Client: The target is an outer membrane protein beta-barrel domain-containing protein: MRKIFPFILLGMSSSFVHADLASYLPEAKLKNANVSTLNAGAGITQQMAHLQGEWVNPYGIAYAKAGFFINGDNEPAGQVGFRYPVILSGTEKNGYYLGVYGGSLRSKATRNDDKVAYGGGVDLSYVWLNKERISTLSVGLGVGSELHDGNATILERKPLLQIAYTLSVGL

The starting design is a 65-residue minibinder: DEKEEAALTIIDGIIDLIFEMQEVQEEMEETDDDEEKEELERIFNELAIELMALMAALFNLVNED

Where do they meet?

Consultant: The binder's two helices lie across a largely hydrophobic surface of target strands, running from Ile87 past Leu98 and Leu124 to Leu161. The structures are computed, and every effect on binding is a prediction from how a modelled interface is rated, with nothing measured.

Client: In the first round, is a binder with tyrosine in place of Phe44 and leucine in place of Ala48 tighter or looser?

Consultant: Far looser, by prediction, with no reliable pose. In the parent sequence, the best design so far, both residues touch target Pro159, and Phe44 also meets Leu161. An added hydroxyl or extra bulk may fit poorly there.

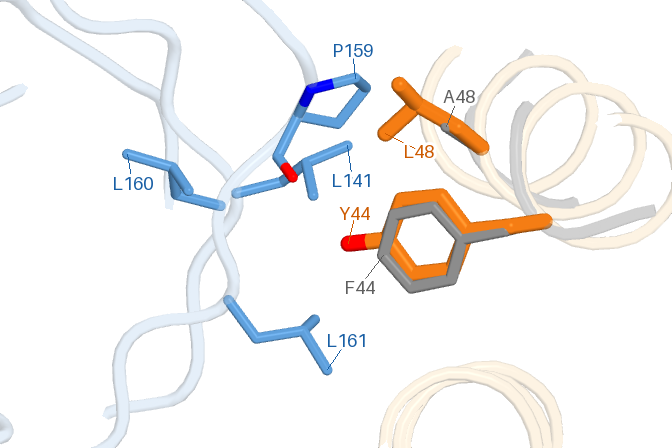
Tyr44 and Leu48 overlaid on the parent pose near target Pro159 and Leu161, with old side chains gray, new ones orange and target residues blue. Dashes in these pictures mark polar contacts in a single prediction; the discussion ignores those that don't recur across predictions.

Client: Would lysine in place of Glu4 and alanine in place of Phe59 compromise the hold?

Consultant: Yes, severely: the prediction no longer settles on a pose. Glu4 rests on target Ile87 and Phe59 on target Tyr84. Removing the ring could cost packing, but the charge reversal may matter too.

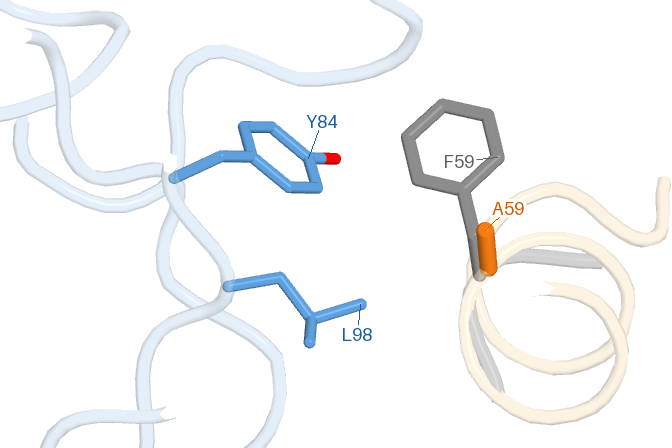
Ala59 overlaid on the parent pose near target Tyr84 and Leu98.

Client: How does binding shift with phenylalanine in place of Leu58 and valine in place of Asn63?

Consultant: Sharply downward in the model, leaving the placement uncertain. Leu58 packs against target Leu98, where a ring may crowd. Valine cannot make Asn63's hydrogen bond to target Tyr84, though that loss isn't isolated.

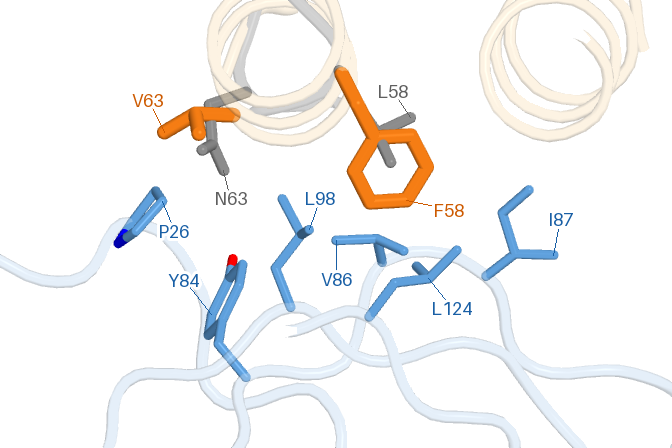
Phe58 and Val63 overlaid on the parent pose near target Pro26, Tyr84 and Leu98.

Client: Do glycine in place of Ala7, serine in place of Glu41 and methionine in place of Phe44 impair binding?

Consultant: Yes, predicted binding collapses, without a dependable pose. Serine removes a like charge near target Glu156, but glycine may loosen the helix by target Ile87, and methionine gives up the ring against target Pro159.

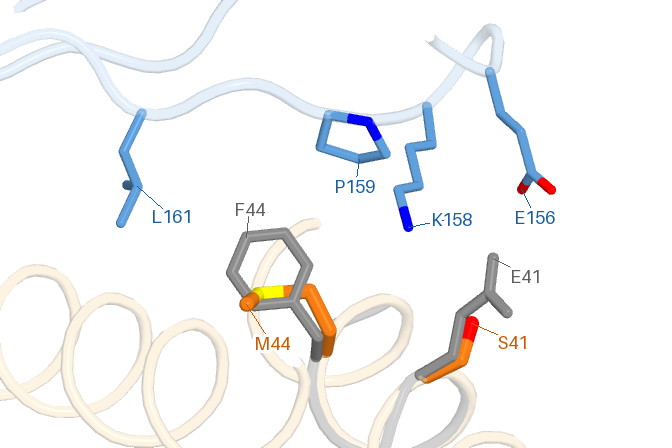
Ser41 and Met44 overlaid on the parent pose near target Glu156, Pro159 and Leu161.

Client: Is phenylalanine in place of Met55 bad news?

Consultant: No, predicted binding rises, and this becomes the parent sequence. The ring keeps methionine's contacts with target Leu98, Val122 and Asp123 and adds Leu124, probably filling this greasy patch better. Binder Met52 gains target Leu141, and binder Val62 gains target Tyr84. Binder Asn63 loses its hydrogen bond, so that bond appears dispensable.

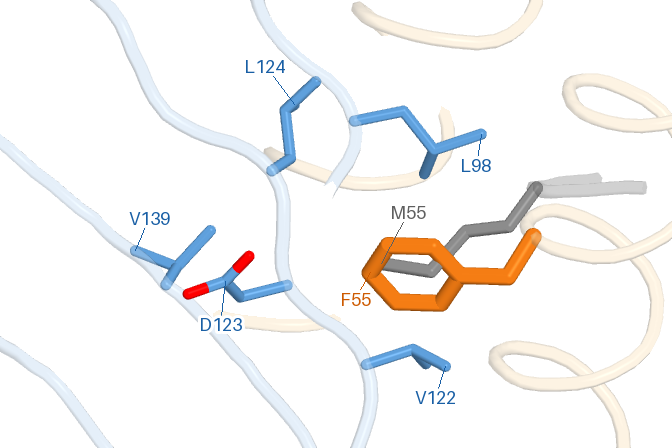
Phe55 in place of methionine beside target Leu98, Val122 and Leu124.

Client: Tighter or looser with glutamine in place of Glu4 and methionine in place of Ala48?

Consultant: Much looser, the model suggests, with no trustworthy pose. Glutamine keeps the size of Glu4 beside target Ile87, so I suspect the long methionine where alanine sits against target Pro159.

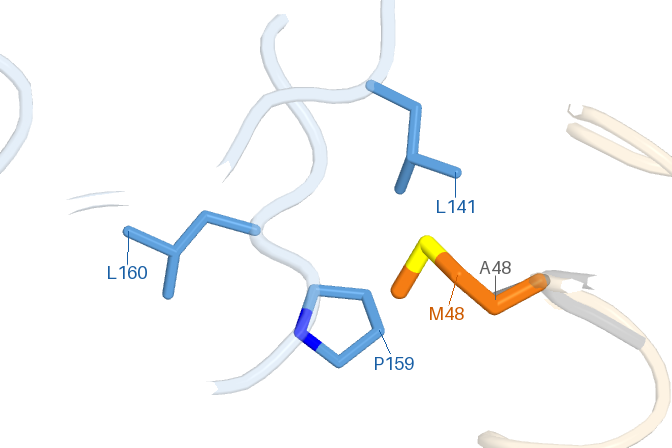
Met48 overlaid on the parent pose near target Leu141 and Pro159.

Client: Would arginine in place of Ala7 and proline in place of Leu8 compromise the hold?

Consultant: Yes, a large loss is expected. Both still touch target Ile87, but Arg7 approaches the like charge of target Lys29, and position 8 loses target Tyr96. Binder Glu4 also leaves Ile87. Proline, lacking a backbone NH, may distort the helix.

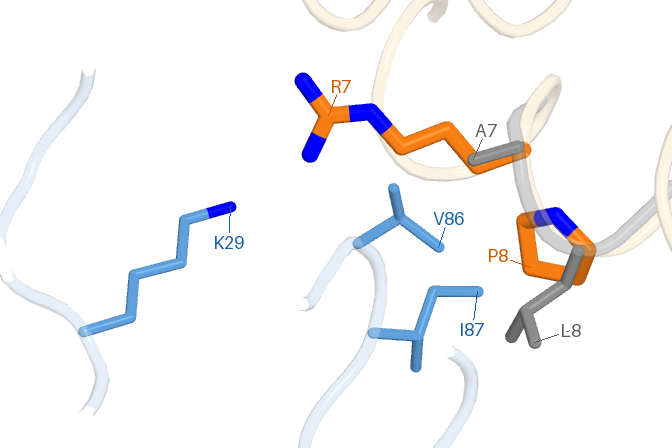
Arg7 and Pro8 near target Lys29 and Ile87, with the old binder overlaid on the new pose.

Client: How does binding shift with glutamine in place of Glu41 and valine in place of Ala48?

Consultant: Steeply downward, as modelled, with no clear pose. In this parent, Glu41 forms a salt bridge with target Lys158, which neutral glutamine cannot. Branched valine may also crowd target Pro159.

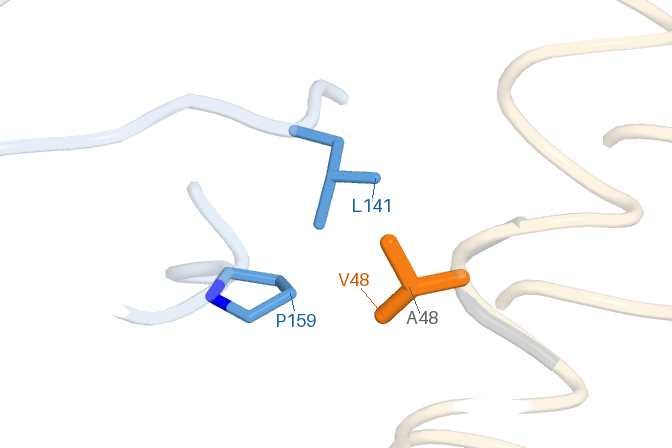
Val48 overlaid on the parent pose near target Leu141 and Pro159.

Client: Do leucine in place of Ile15 and phenylalanine in place of Gln22 impair binding?

Consultant: No, predicted binding improves, and both are carried forward. Leu15 keeps isoleucine's contact with target Leu124. Gln22 only grazes target Leu161 and Ile163, whereas Phe22 packs against Leu161. A ring plausibly suits those nonpolar neighbours, though leucine, a better helix former, may contribute.

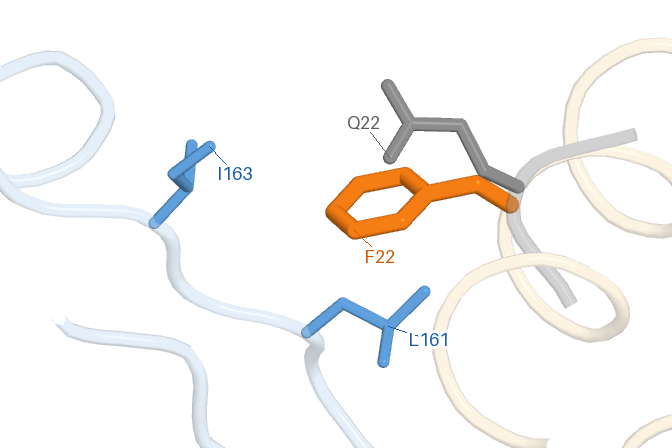
Phe22 in place of glutamine beside target Leu161 and Ile163.

Client: Are arginine in place of Leu8 and phenylalanine in place of Asn63 bad news?

Consultant: No, computed binding strengthens, giving a new parent sequence. Asn63 has no stable partner by now, while Phe63 meets target Tyr24 and Tyr84, suggesting favorable aromatic packing. Arg8 retains target Ile87 but not Tyr96. The pose moves too: binder Phe59 gains target Val122, and binder Met21 loses target Leu141. The credit can't be divided.

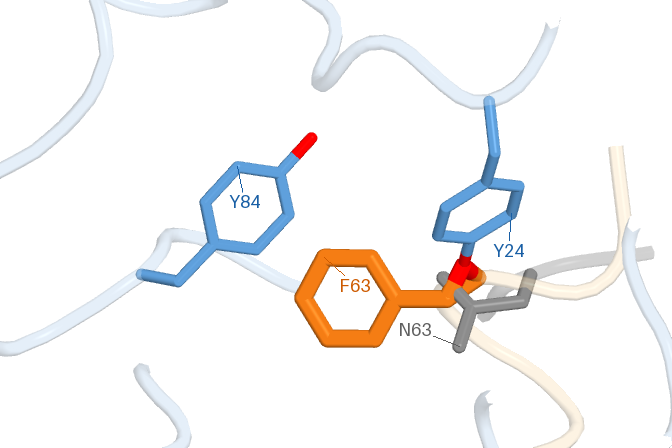
Phe63 beside target Tyr24 and Tyr84, with the old binder overlaid on the new pose.

Client: Tighter or looser with aspartate in place of Glu4 and lysine in place of Val62?

Consultant: Looser, by prediction. The shorter Asp4 hardly reaches target Ile87. Lys62 keeps target Val86 and hydrogen-bonds to its backbone, but loses target Tyr84 and nears positive Lys29. The new bond apparently fails to compensate.

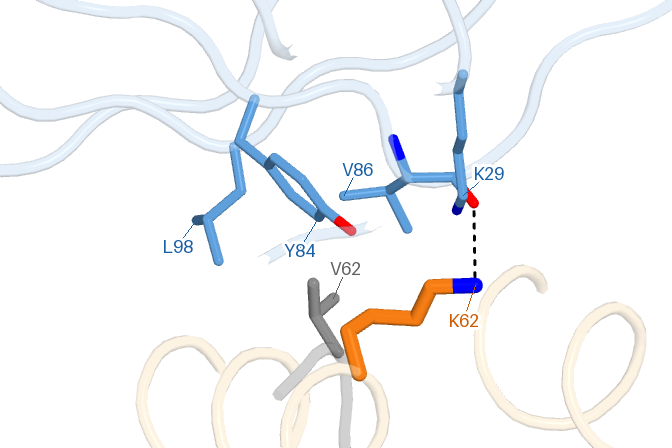
Lys62 in place of valine near target Lys29, Tyr84 and Val86.

Client: Would histidine in place of Ala48 and serine in place of Ala56 compromise the hold?

Consultant: Yes, the modelled hold weakens greatly. His48 keeps target Pro159 and adds Leu141, while position 56 has no steady partner either way. The contacts alone don't explain it; a bulky polar ring may suit this nonpolar spot poorly.

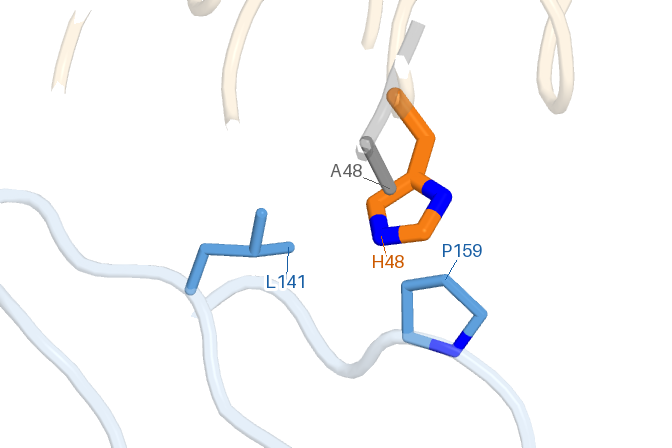
His48 in place of alanine beside target Leu141 and Pro159.

Client: How does binding shift with glutamate in place of Ala48 and glutamine in place of Phe59?

Consultant: Far downward in the prediction, with no convincing pose. Phe59 now covers target Leu98, Val100 and Val122, and Ala48 touches target Pro159. Both changes put polar groups against hydrocarbon, probably shedding water for little return.

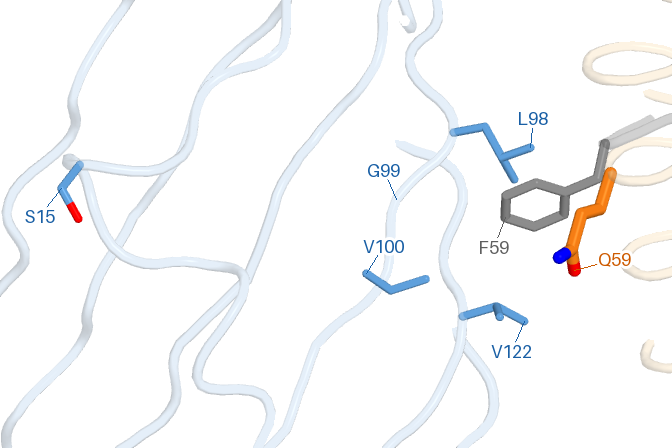
Gln59 in place of phenylalanine near target Leu98, Val100 and Val122.

Client: Do serine in place of Asp1, serine in place of Ile18 and glutamate in place of Gln25 impair binding?

Consultant: No, binding is predicted to improve, and all three join the parent sequence. Position 1 stays free, Ser18 keeps target Val139, and Glu25 brushes target Arg106 as well as Leu161. Binder Glu41 regains its salt bridge to target Lys158, binder Ala48 gains target Leu141, and binder Phe22 leaves Leu161. A smaller residue at 18 may let the helices settle, but no change is isolated.

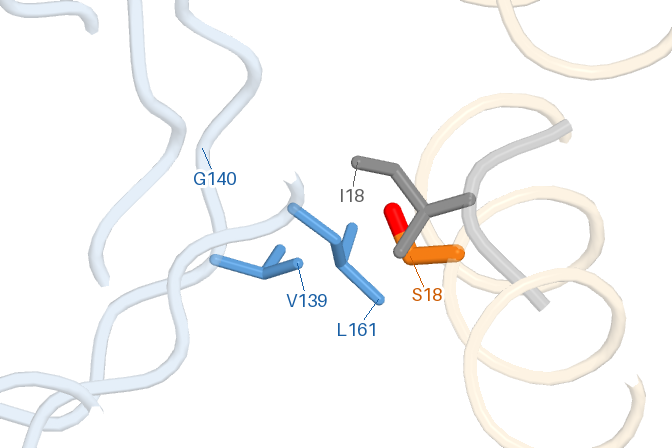
Ser18 in place of isoleucine near target Val139 and Leu161.

Client: Are proline in place of Ile14 and alanine in place of Glu25 bad news?

Consultant: Yes, predicted binding suffers badly. Pro14 still touches target Leu124, but Ala25 loses glutamate's faint contacts. On the other helix, Phe44 leaves target Pro159 and Met52 leaves target Val122. A mid-helix proline may disturb the whole bundle.

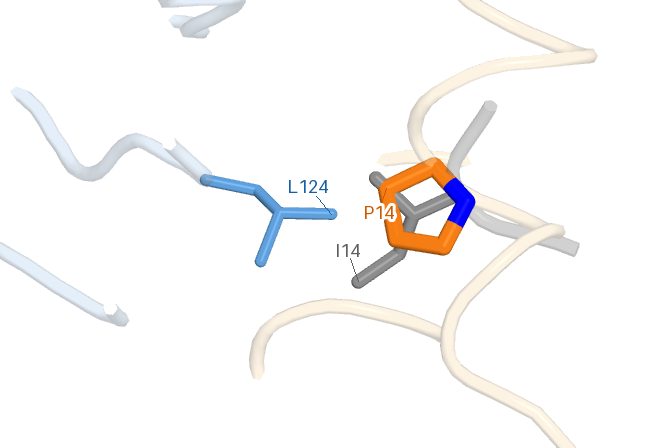
Pro14 in place of isoleucine beside target Leu124.

Client: Tighter or looser with glutamate in place of Met28 and asparagine in place of Asp65?

Consultant: Neither; predicted affinity roughly matches the parent sequence, which stays. Neither position consistently touches the target, before or after.

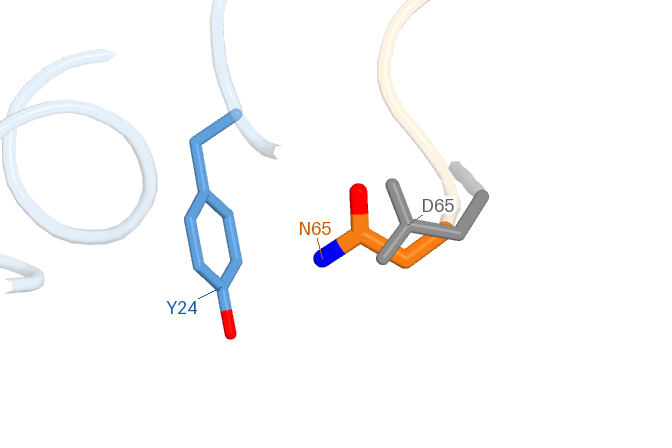
Asn65 near target Tyr24, with the old binder overlaid on the new pose.

Client: Would tyrosine in place of Ala7 and tryptophan in place of Glu41 compromise the hold?

Consultant: Yes, a weaker hold is expected. Tyr7 adds target Val86 to Ile87, but Trp41 trades the salt bridge with target Lys158 for packing. The pose shifts, taking binder Glu4 off Ile87 and binder Phe63 off target Tyr84. The rings seem to displace useful contacts.

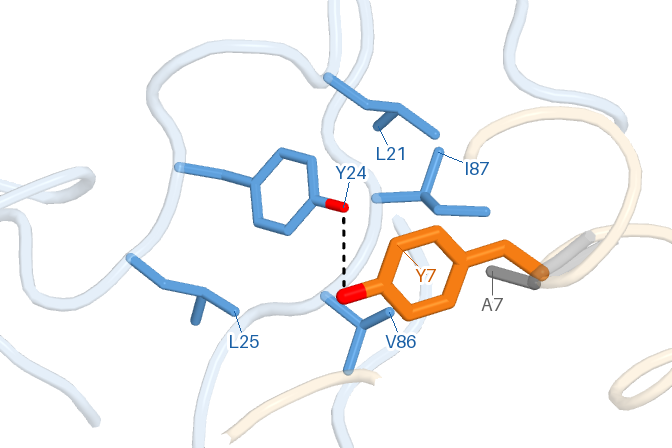
Tyr7 near target Val86 and Ile87, with the old binder overlaid on the new pose.

Client: How does binding shift with phenylalanine in place of Ile14 and glycine in place of Met21?

Consultant: Downward, as computed. Phe14 adds target Val139 to Leu124, while position 21 remains marginal. The binder moves, and its Glu25 gains a salt bridge to target Arg106, but its Ser18, Phe55 and Phe59 lose target Val139, Leu124 and Val100, respectively. The ring may crowd its neighbours, and glycine may soften the helix.

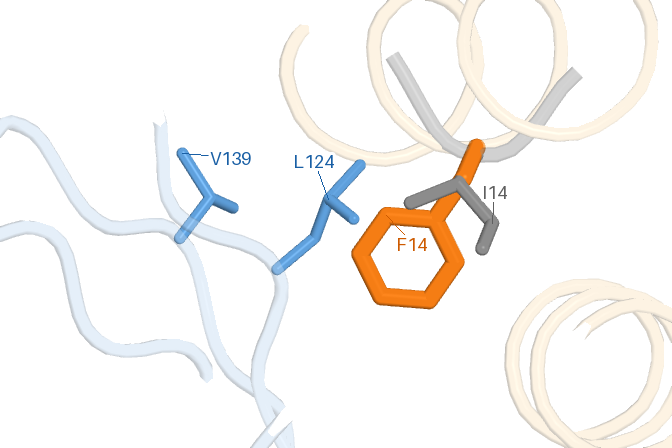
Phe14 in place of isoleucine beside target Leu124 and Val139.

Client: Do alanine in place of Val24 and methionine in place of Glu26 impair binding?

Consultant: No, predicted binding is about the same, and neither is kept. The pose moves, but both positions remain without a steady target partner.

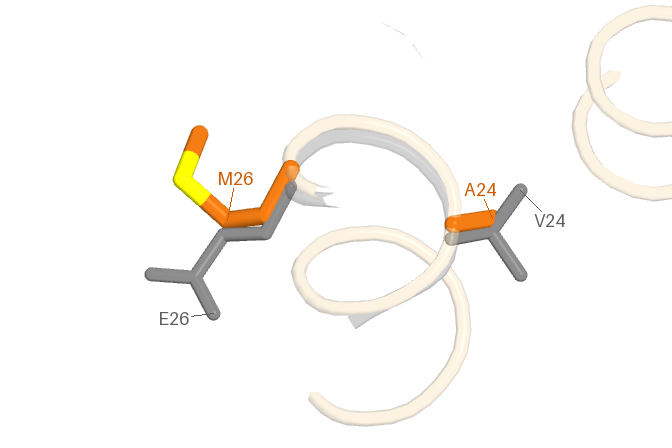
Ala24 and Met26, with no target residue close enough to be drawn.

Client: Which design is best overall, and what does this target want?

Consultant: The one carrying Ser1, Arg8, Leu15, Ser18, Phe22, Glu25, Phe55 and Phe63. It is predicted to bind far better than the start, with a confidently modelled interface: SEKEEAARTIIDGILDLSFEMFEVEEEMEETDDDEEKEELERIFNELAIELMALFAALFNLVFED

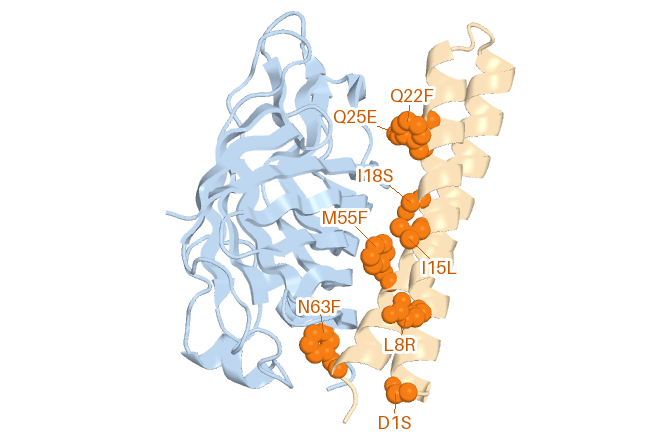
The final complex, with the target pale blue, the binder pale orange and side chains that differ from the start as orange spheres.

Consultant: The predictions favor aromatic rings along the binder's second helix: Phe44 on target Pro159, Phe55 and Phe59 over target Leu98 and Val122, and Phe63 by target Tyr84. Only Phe55's benefit is isolated. Between them sit nonpolar Leu51, Met52, Leu58 and Val62, while Glu41 pairs with target Lys158.

On the first helix, they favor Glu4, small Ala7 and Arg8 against target Ile87, aliphatic residues at 11, 14 and 15 around target Leu124, small Ser18 on target Val139, and Phe22, which ends up on target Ile163.

They favor keeping alanine at 48, since every larger replacement fares far worse, though always alongside another change. They also argue against helical prolines or glycines, positive charge near target Lys29, and removing the ring at 59.